The target is a DUF6894 family protein from Bradyrhizobium, a member of a family named only as a domain of unknown function; the chain used here may be one domain of a longer protein.

Target sequence: MTRYYFDLIGEVPARDFLGHECSSEMEAREHASFIAHRIGNEHPHFVKPGNQIAVREEGGDAFYQAPIALTSRSGHH

The binder is an antibody Fv, a heavy and a light variable domain, and residues in every chain are counted sequentially from the first one shown.

Starting design: VH: EVQLVESGGGLVQPGGSLRLSCAASGFTVFTYIIHWVRQAPGKGLEWVASIRLAYDYIYYADSVKGRFTISADTSKNTAYLQMNSLRAEDTAVYYCARGDNSGDSELTFDYWGQGTLVTVSS VL: DIQMTQSPSSLSASVGDRVTITCRASQSISNYLAWYQQKPGKAPKLLIYSASTLQSGVPSRFSGSRSGTDFTLTISSLQPEDFATYYCQQSNARPGLQLTFGQGTKVEIK

Predicted starting complex, target first:
Amino acid sequence: MTRYYFDLIGEVPARDFLGHECSSEMEAREHASFIAHRIGNEHPHFVKPGNQIAVREEGGDAFYQAPIALTSRSGHH
Amino acid sequence: EVQLVESGGGLVQPGGSLRLSCAASGFTVFTYIIHWVRQAPGKGLEWVASIRLAYDYIYYADSVKGRFTISADTSKNTAYLQMNSLRAEDTAVYYCARGDNSGDSELTFDYWGQGTLVTVSS
Amino acid sequence: DIQMTQSPSSLSASVGDRVTITCRASQSISNYLAWYQQKPGKAPKLLIYSASTLQSGVPSRFSGSRSGTDFTLTISSLQPEDFATYYCQQSNARPGLQLTFGQGTKVEIK
């Protein structure tokens, strides 16, 4: 298990100070997508090209970015 | 300009409840961490609770866990502290403060409100 | 849990003196330490973060340093407006996040 951090970057940045333990980088990328969709669904005005969740390890550079986005096109609510 | 304004303090009996508000301007409560910090009369500072609404991160000091609930409402740009089962030792000035998230994992309080007094007395 | 032991609890000094306040962490906190100034009846004001970085708008007579788990706030030439209580605060981001303050140091001007 490695702890990954999920920073919001773009127009209103926010650093993830707690992080999340993942068993792999793939799991970390999936978690980034989960956070990005949660934000996009609850606050659609954040769905813009520059607003992303950037994934890093502690003290490291970001290695993956998930854009803020709405949940799947087939999901009507 | 960044501002935080607390309200909702007052006199309450032991076992009672009170809800504090922290109205924010100049930034969004959705993505910034908001803290509650208290100071008993003539005493030092004590951290109480924190929220980062965007990630649904919520933390409490052990002394208030199970009795206090922190929340936030983006539409009003306001954070709240619901205080239940109040005790004499909860008597304090309650401050809300913003966490500085730029560039680091540090949890420092770069802006503070003026505070609101809560007195728990029979 | 991380305890912050701050010393002295109070001191008196003259305008122009060099003043030193110390804060010790019960375990390593890296450089995750902040210093605050609080005047009577006012909210605290952030002076220093990351052990040694000055907050914007804070006079350069304030400085911070770290040696292991010992942290120091220094006022190089005390001014009348520096009469206040000073607090250190550990700002280490950990699972279960528990932020703690030192007990405070009251600085009085002779």

Every structure described below, and every gain, loss or lack of effect, is a computed estimate and not a laboratory measurement.

In its modelled pose the starting design leans on the target mostly through its heavy chain. In CDR-H1, heavy Phe30 rests against target Ile39, His43 and Phe46, while heavy Ile33 meets target Phe17. CDR-H2 supplies the densest contacts. Heavy Arg52 hydrogen-bonds to the backbone of target Arg15 and lies on Phe17; heavy Tyr55 bonds to the backbone of Phe6 and Leu8 and covers Phe6, Asp16 and Ile35; heavy Asp56 forms a salt bridge with Arg38; heavy Tyr57 bonds to Asp16; and heavy Tyr59 sits on Phe17 and Leu18. From CDR-H3, heavy Asn101 touches Ala14 and heavy Leu107 touches Phe17. The light chain adds only Ala93 in CDR-L3, also against Phe17. This design is the first incumbent.

The first round pairs heavy Thr28→Val, in CDR-H1, with light Gly96→Asp, in CDR-L3. Heavy Thr28 only grazes target Val12, and light Gly96 has no lasting contact. Under this pair, predicted binding to the target is essentially unaffected, and the incumbent stays. Heavy Val28 now lies against target His43 and Phe46, whereas light Asp96 still meets nothing. The extra nonpolar contact is probably too peripheral to matter much.

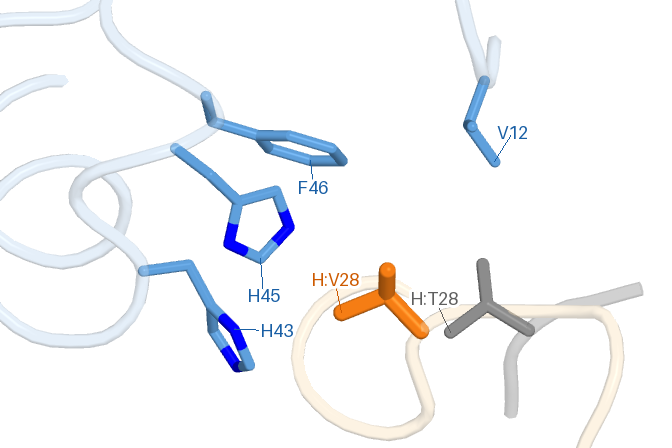
Heavy Thr28→Val near target Val12, His43, His45 and Phe46, with the old side chain in gray, the new one in orange and the target's residues in blue. Throughout, dashed lines are the polar contacts of just the one model drawn; a bond that most other predictions lack is treated as absent in the text.

The second round changes two CDR-L3 positions, light Ala93→Ser + light Gly96→Val. Light Ala93 rests on target Phe17; light Gly96 is idle. As a result of the two changes, predicted affinity holds at about the same level, and neither is kept. Light Ser93 hydrogen-bonds to the backbone of Phe17, but light Val96 finds no partner and heavy Ile33 loses its contact with Phe17. The new bond may simply be offset by that loss.

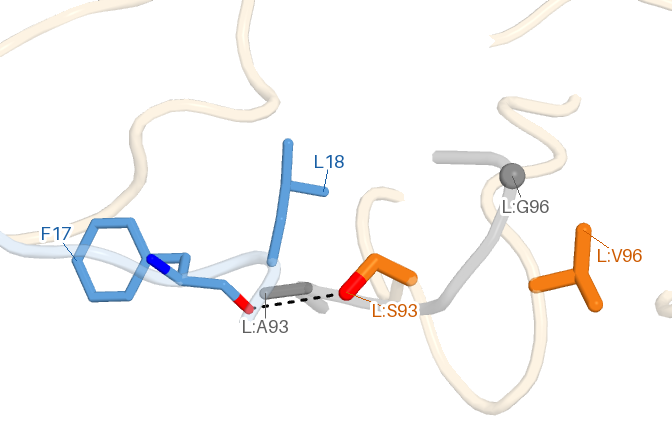
Light Ala93→Ser and light Gly96→Val beside target Phe17 and Leu18.

The third round takes heavy Gly103→Pro in CDR-H3, where the glycine merely brushes target Arg15. Assessed with this change, the binder is predicted to perform like the incumbent, which therefore remains. Heavy Pro103 does lie against Arg15, but a small, uncharged ring probably offers a charged side chain little.

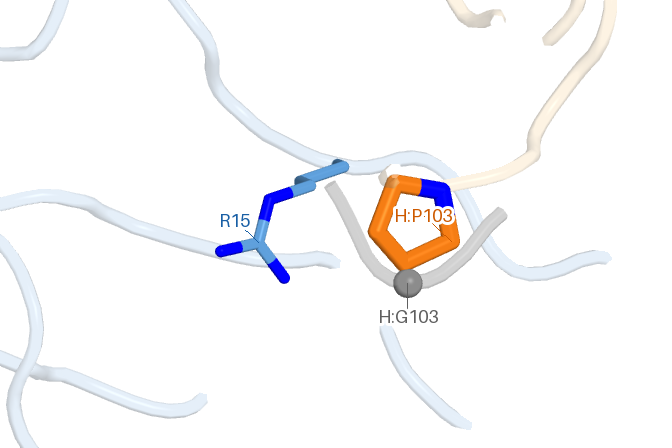
Heavy Gly103→Pro beside target Arg15.

The fourth round replaces a charge in CDR-H2, heavy Asp56→Gln. The aspartate holds target Arg38 in a salt bridge. Under heavy Asp56→Gln, binding is computed to be about the same, and the change is not carried forward. Heavy Gln56 rests on Phe34 and Arg38 without the ionic pairing, while heavy Arg52 picks up a salt bridge with Asp16 and a bond to the backbone of Ala14. These gains may compensate for the lost one.

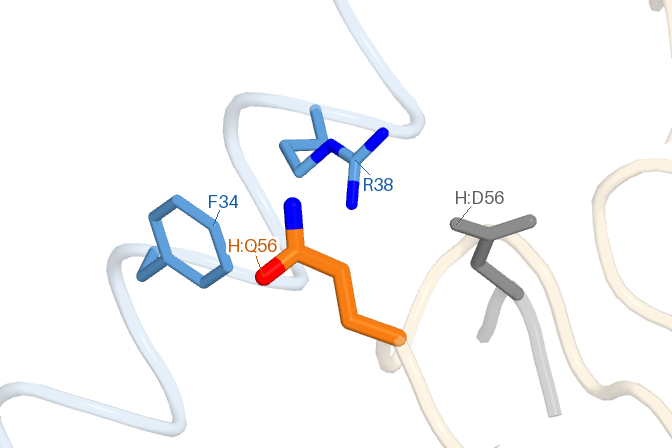
Heavy Asp56→Gln near target Phe34 and Arg38.

The fifth round turns to heavy Arg52→Tyr, also in CDR-H2. The arginine bonds to the backbone of target Arg15 and covers Phe17. As a result of this single change, predicted affinity increases by a large margin, and heavy Tyr52 enters the incumbent. The tyrosine keeps both of those contacts and adds packing on Ala14 and Arg15; heavy Asn101 also gains a backbone-to-backbone bond with Arg15. A likely reason is that an aromatic side chain suits this surface while sparing the target's Arg15 a like-charged neighbor.

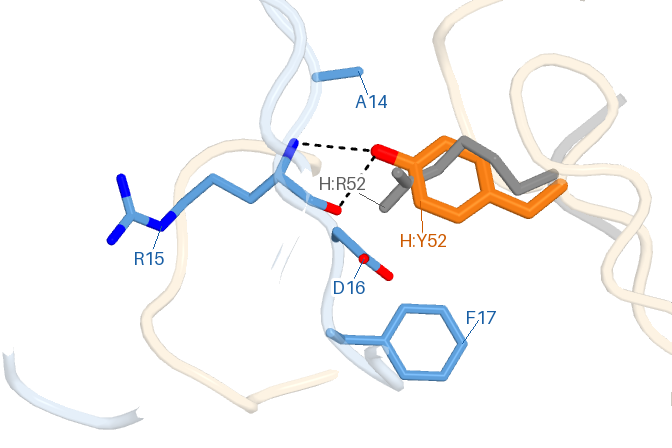
Heavy Arg52→Tyr among target Ala14, Arg15, Asp16 and Phe17.

The sixth round alters neighbors in CDR-H1, heavy Phe30→Tyr + heavy Thr31→Met. Heavy Phe30 sits on target Ile39, His43 and Phe46, and heavy Thr31 on Val12 and Ala14. Assessed together, the changes leave the binder far behind the incumbent in the predictions, and both are dropped. No trustworthy placement emerges for either new side chain, so the contacts cannot explain the fall. Nor can the blame be divided between the two.

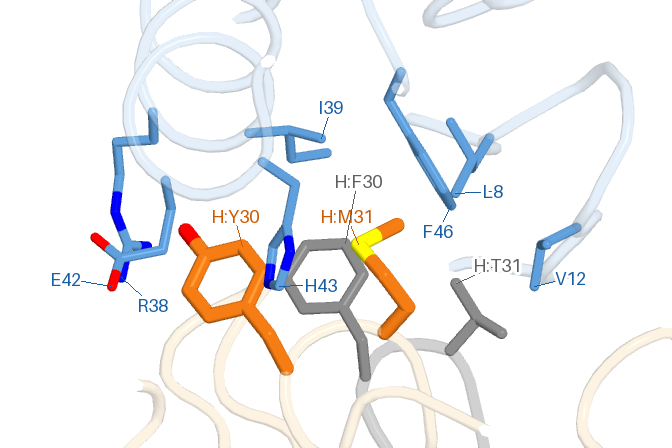
Heavy Phe30→Tyr and heavy Thr31→Met near target Leu8, Val12, Arg38, Ile39, Glu42, His43 and Phe46.

The seventh round combines heavy Thr31→Phe with heavy Ala54→Leu in CDR-H2. Heavy Thr31 touches target Val12 and Ala14; heavy Ala54 hydrogen-bonds through its own backbone to Arg38. Under the pair, predicted binding is about the same, so the incumbent stands. Heavy Phe31 spreads over Leu8, Val12, Ile39, His43 and Phe46, and heavy Leu54 reaches Ile39, yet heavy Phe30 slips off Phe46 and heavy Tyr55 loses its bond to the backbone of Ala14. The added greasy surface seems to be paid for by these displaced contacts.

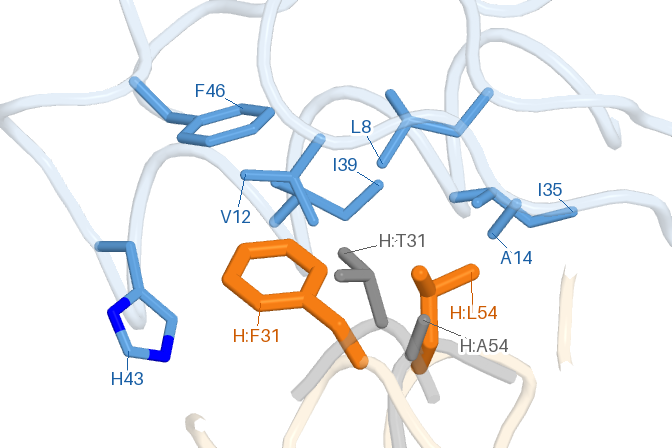
Heavy Thr31→Phe and heavy Ala54→Leu near target Leu8, Val12, Ala14, Ile35, Ile39, His43 and Phe46.

The eighth round removes one hydroxyl from CDR-H2, heavy Tyr57→Phe. The tyrosine bonds to target Asp16 and lies on Asp16 and Leu18. As a result of the change, predicted affinity decreases plainly, and heavy Tyr57 is retained. Heavy Phe57 keeps Leu18 but leaves Asp16, and the backbone bond between heavy Asn101 and Arg15 disappears too. The acidic Asp16 presumably needs a polar partner that phenylalanine cannot supply.

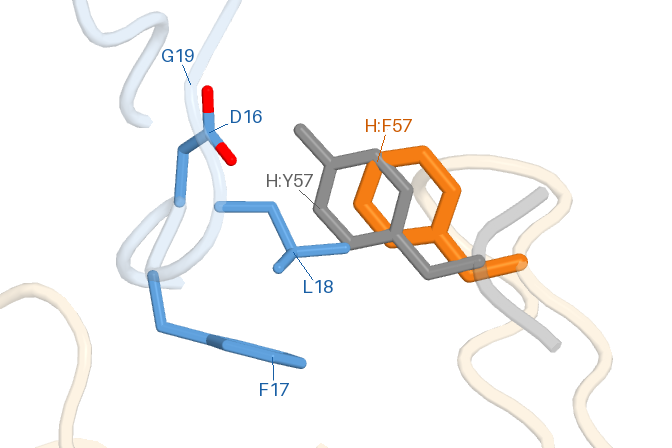
Heavy Tyr57→Phe among target Asp16, Phe17, Leu18 and Gly19.

The ninth round places two positive charges in CDR-H2, heavy Tyr55→Arg + heavy Tyr59→Arg. Heavy Tyr55 bonds to the backbone of target Phe6, Leu8 and Ala14 and covers Phe6, Asp16 and Ile35, while heavy Tyr59 only skims Leu18. Assessed with both arginines, the binder is predicted to fall far below the incumbent, which is unchanged. The new side chains have no dependable modelled position. Charge set against the nonpolar Phe6 and Ile35 is a plausible cause, though the pair is not separated.

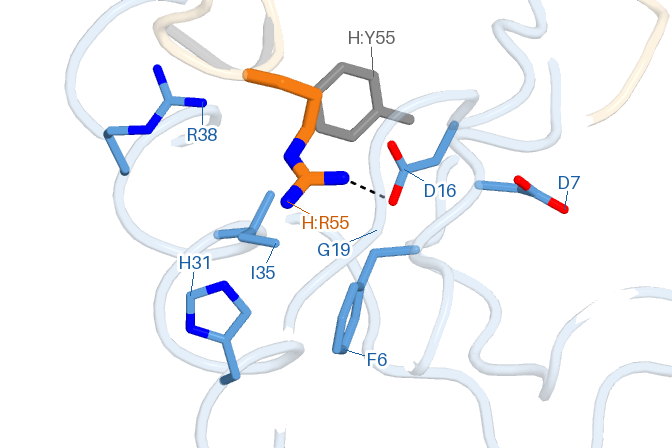
Heavy Tyr55→Arg near target Phe6, Asp7, Asp16, Gly19, His31, Ile35 and Arg38.

The tenth round returns to CDR-L3 with light Arg94→Phe; the arginine has no steady partner on the target. Under this change, binding is expected to stay about the same, and the light chain remains as it was. Light Phe94 only grazes target Leu18, although heavy Glu106 gains a salt bridge with Arg15. A side chain so little engaged probably has little influence.

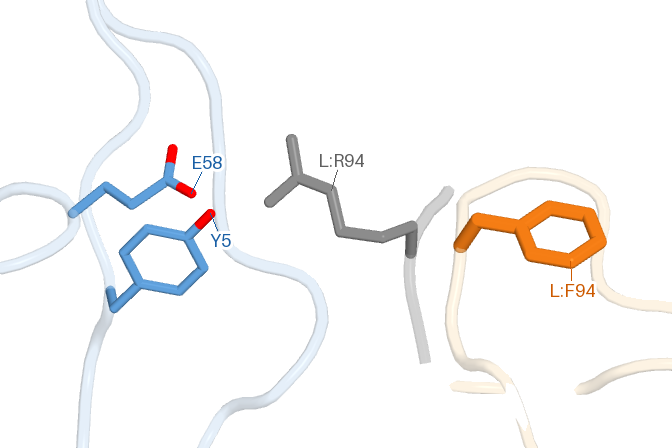
Light Arg94→Phe, drawn with target Tyr5 and Glu58.

The eleventh round joins heavy Tyr55→Leu to light Pro95→Glu. Heavy Tyr55 has the broad contacts just described, and light Pro95 lightly touches target Arg3. As a result of the pair, predicted affinity is plainly lower, and neither change is adopted. Heavy Leu55 keeps only Asp16, light Glu95 contacts nothing, and heavy Asn101 again loses its backbone bond to Arg15. Leucine is probably too small to replace the aromatic ring, but the light-chain change may share the cost.

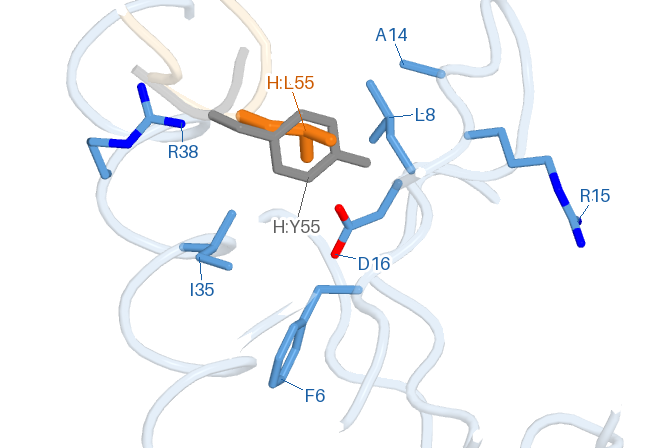
Heavy Tyr55→Leu near target Phe6, Leu8, Ala14, Arg15, Asp16, Ile35 and Arg38.

The twelfth round tests heavy Tyr55→Phe + heavy Glu106→Tyr. The first residue is the same CDR-H2 tyrosine; the second, in CDR-H3, has no steady contact with the target. Assessed together, the changes yield a binder predicted to outperform the incumbent, and both are carried forward. Heavy Phe55 gives up the tyrosine's hydrogen bonds but lies on Phe6, Ala14, Arg15 and Asp16, and heavy Tyr106 now covers Phe17. Added aromatic contact may outweigh the lost bonds, though the pair leaves each share unknown.

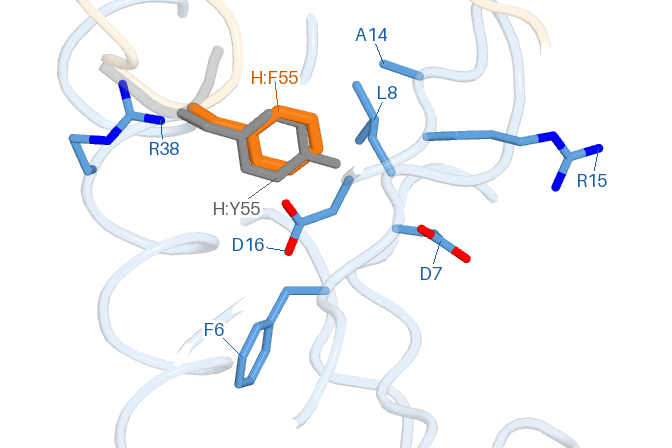
Heavy Tyr55→Phe among target Phe6, Asp7, Leu8, Ala14, Arg15, Asp16 and Arg38.

The thirteenth round revisits that CDR-H3 position alone, heavy Tyr106→Arg, starting from a tyrosine that rests on target Phe17. Under this change, predicted binding is better, and heavy Arg106 joins the incumbent. The arginine also lies on Phe17, while heavy Tyr57 shifts from Phe17 to Gly19 and bonds to its backbone, and heavy Phe55 gains Leu8. Since both side chains at 106 cover Phe17, the benefit may come from these neighboring adjustments.

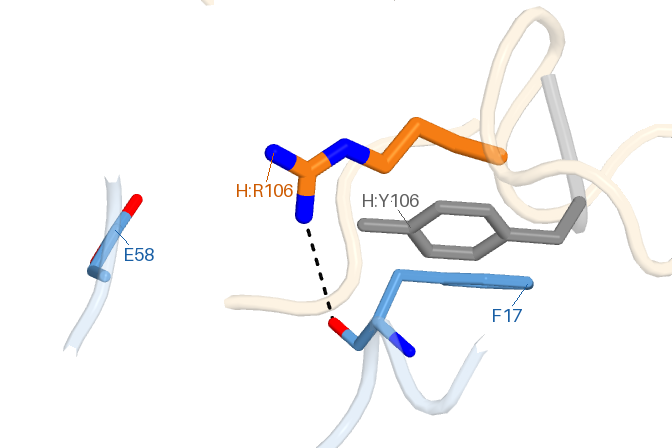
Heavy Tyr106→Arg near target Phe17 and Glu58, with the old binder laid onto the new pose.

The fourteenth round pairs heavy Ala54→Val with heavy Asp56→Gly. Heavy Ala54 makes its backbone bond to target Arg38, and heavy Asp56 holds the same arginine in a salt bridge. As a result of the two changes, predicted affinity increases, and both are kept. Heavy Val54 preserves the backbone bond and adds Ile39, heavy Gly56 scarcely meets Arg38, and heavy Phe55 gains Asp7. The nonpolar match between valine and isoleucine may help, but the pair does not show which change matters.

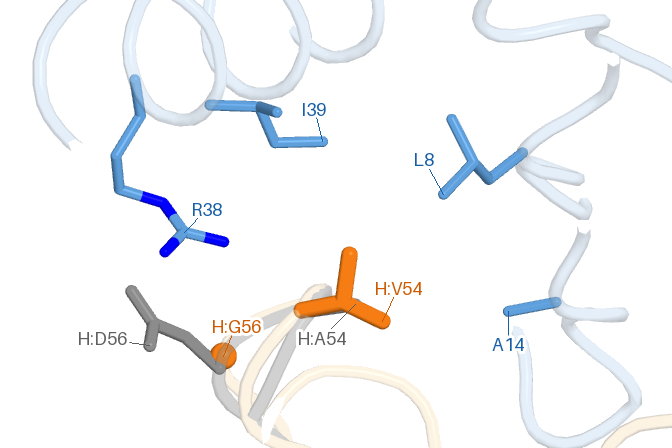
Heavy Ala54→Val and heavy Asp56→Gly near target Leu8, Ala14, Arg38 and Ile39.

The fifteenth round trims the CDR-H2 aromatic, heavy Phe55→Val, and adds heavy Ser102→Tyr in CDR-H3. Heavy Phe55 covers target Phe6, Asp7, Leu8, Ala14, Arg15 and Asp16; heavy Ser102 hardly meets Arg15. Assessed with both, the binder is predicted to trail the incumbent by a wide margin, and neither is accepted. Heavy Val55 retains only Phe6 and Asp16, and heavy Tyr102 just grazes Pro13. Valine's smaller size probably accounts for the lost coverage, though heavy Tyr102 may contribute to the decline.

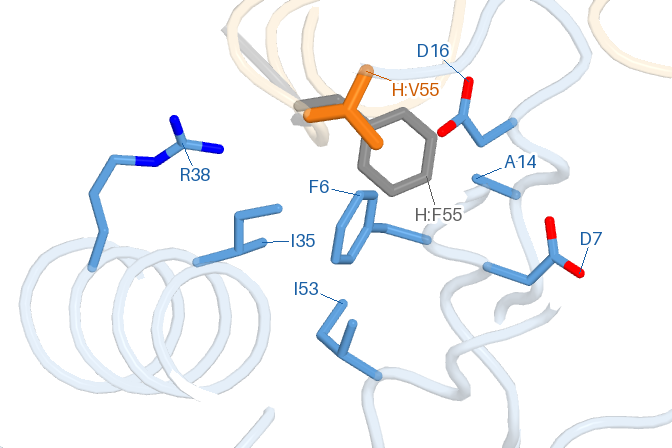
Heavy Phe55→Val near target Phe6, Asp7, Ala14, Asp16, Ile35, Arg38 and Ile53.

The overall best is thus the fourteenth-round design, which differs from the start by heavy Arg52→Tyr, Ala54→Val, Tyr55→Phe, Asp56→Gly and Glu106→Arg, and is predicted to bind far better than it.

Best design: VH: EVQLVESGGGLVQPGGSLRLSCAASGFTVFTYIIHWVRQAPGKGLEWVASIYLVFGYIYYADSVKGRFTISADTSKNTAYLQMNSLRAEDTAVYYCARGDNSGDSRLTFDYWGQGTLVTVSS VL: DIQMTQSPSSLSASVGDRVTITCRASQSISNYLAWYQQKPGKAPKLLIYSASTLQSGVPSRFSGSRSGTDFTLTISSLQPEDFATYYCQQSNARPGLQLTFGQGTKVEIK

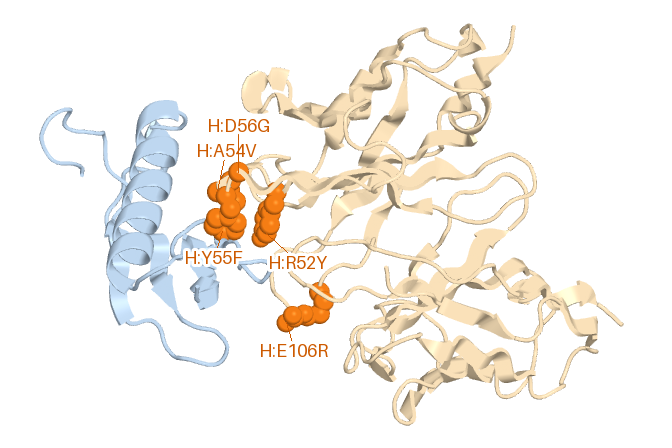
The whole final complex, with the target in pale blue, the binder in pale orange and the side chains that differ from the start as orange spheres.

Taken together, the predictions favor a binder that works through its heavy chain, above all CDR-H2, against the target's Phe6 to Leu8 strand and its Val12 to Gly19 loop. The clearest single lesson is at heavy 52, where tyrosine is much preferred to arginine beside target Ala14 and Arg15. Heavy 55 appears to need a large aromatic: phenylalanine appears in an improved pair, whereas arginine, leucine and valine all appear in weakened ones, although each was tried alongside another change. Heavy 57 should keep its tyrosine, whose hydroxyl suits Asp16.

At heavy 106, a long side chain that covers Phe17 is favored, with arginine ahead of tyrosine. Heavy 54 accepts a modest nonpolar residue facing Ile39, but leucine there brought no gain in its pair, so that contact alone is no guarantee. The salt bridge from heavy 56 to Arg38 looks dispensable, since glutamine is neutral and glycine belongs to an improved pair. In CDR-H1, heavy Phe30 is best left in place against Ile39, His43 and Phe46; its replacement was tested only together with methionine at 31, so this remains a caution. The light chain offers little leverage in the changes tried. What to avoid, on these predictions, is charge or a small side chain at heavy 55, loss of the hydroxyl at heavy 57, and new contacts bought by displacing established ones.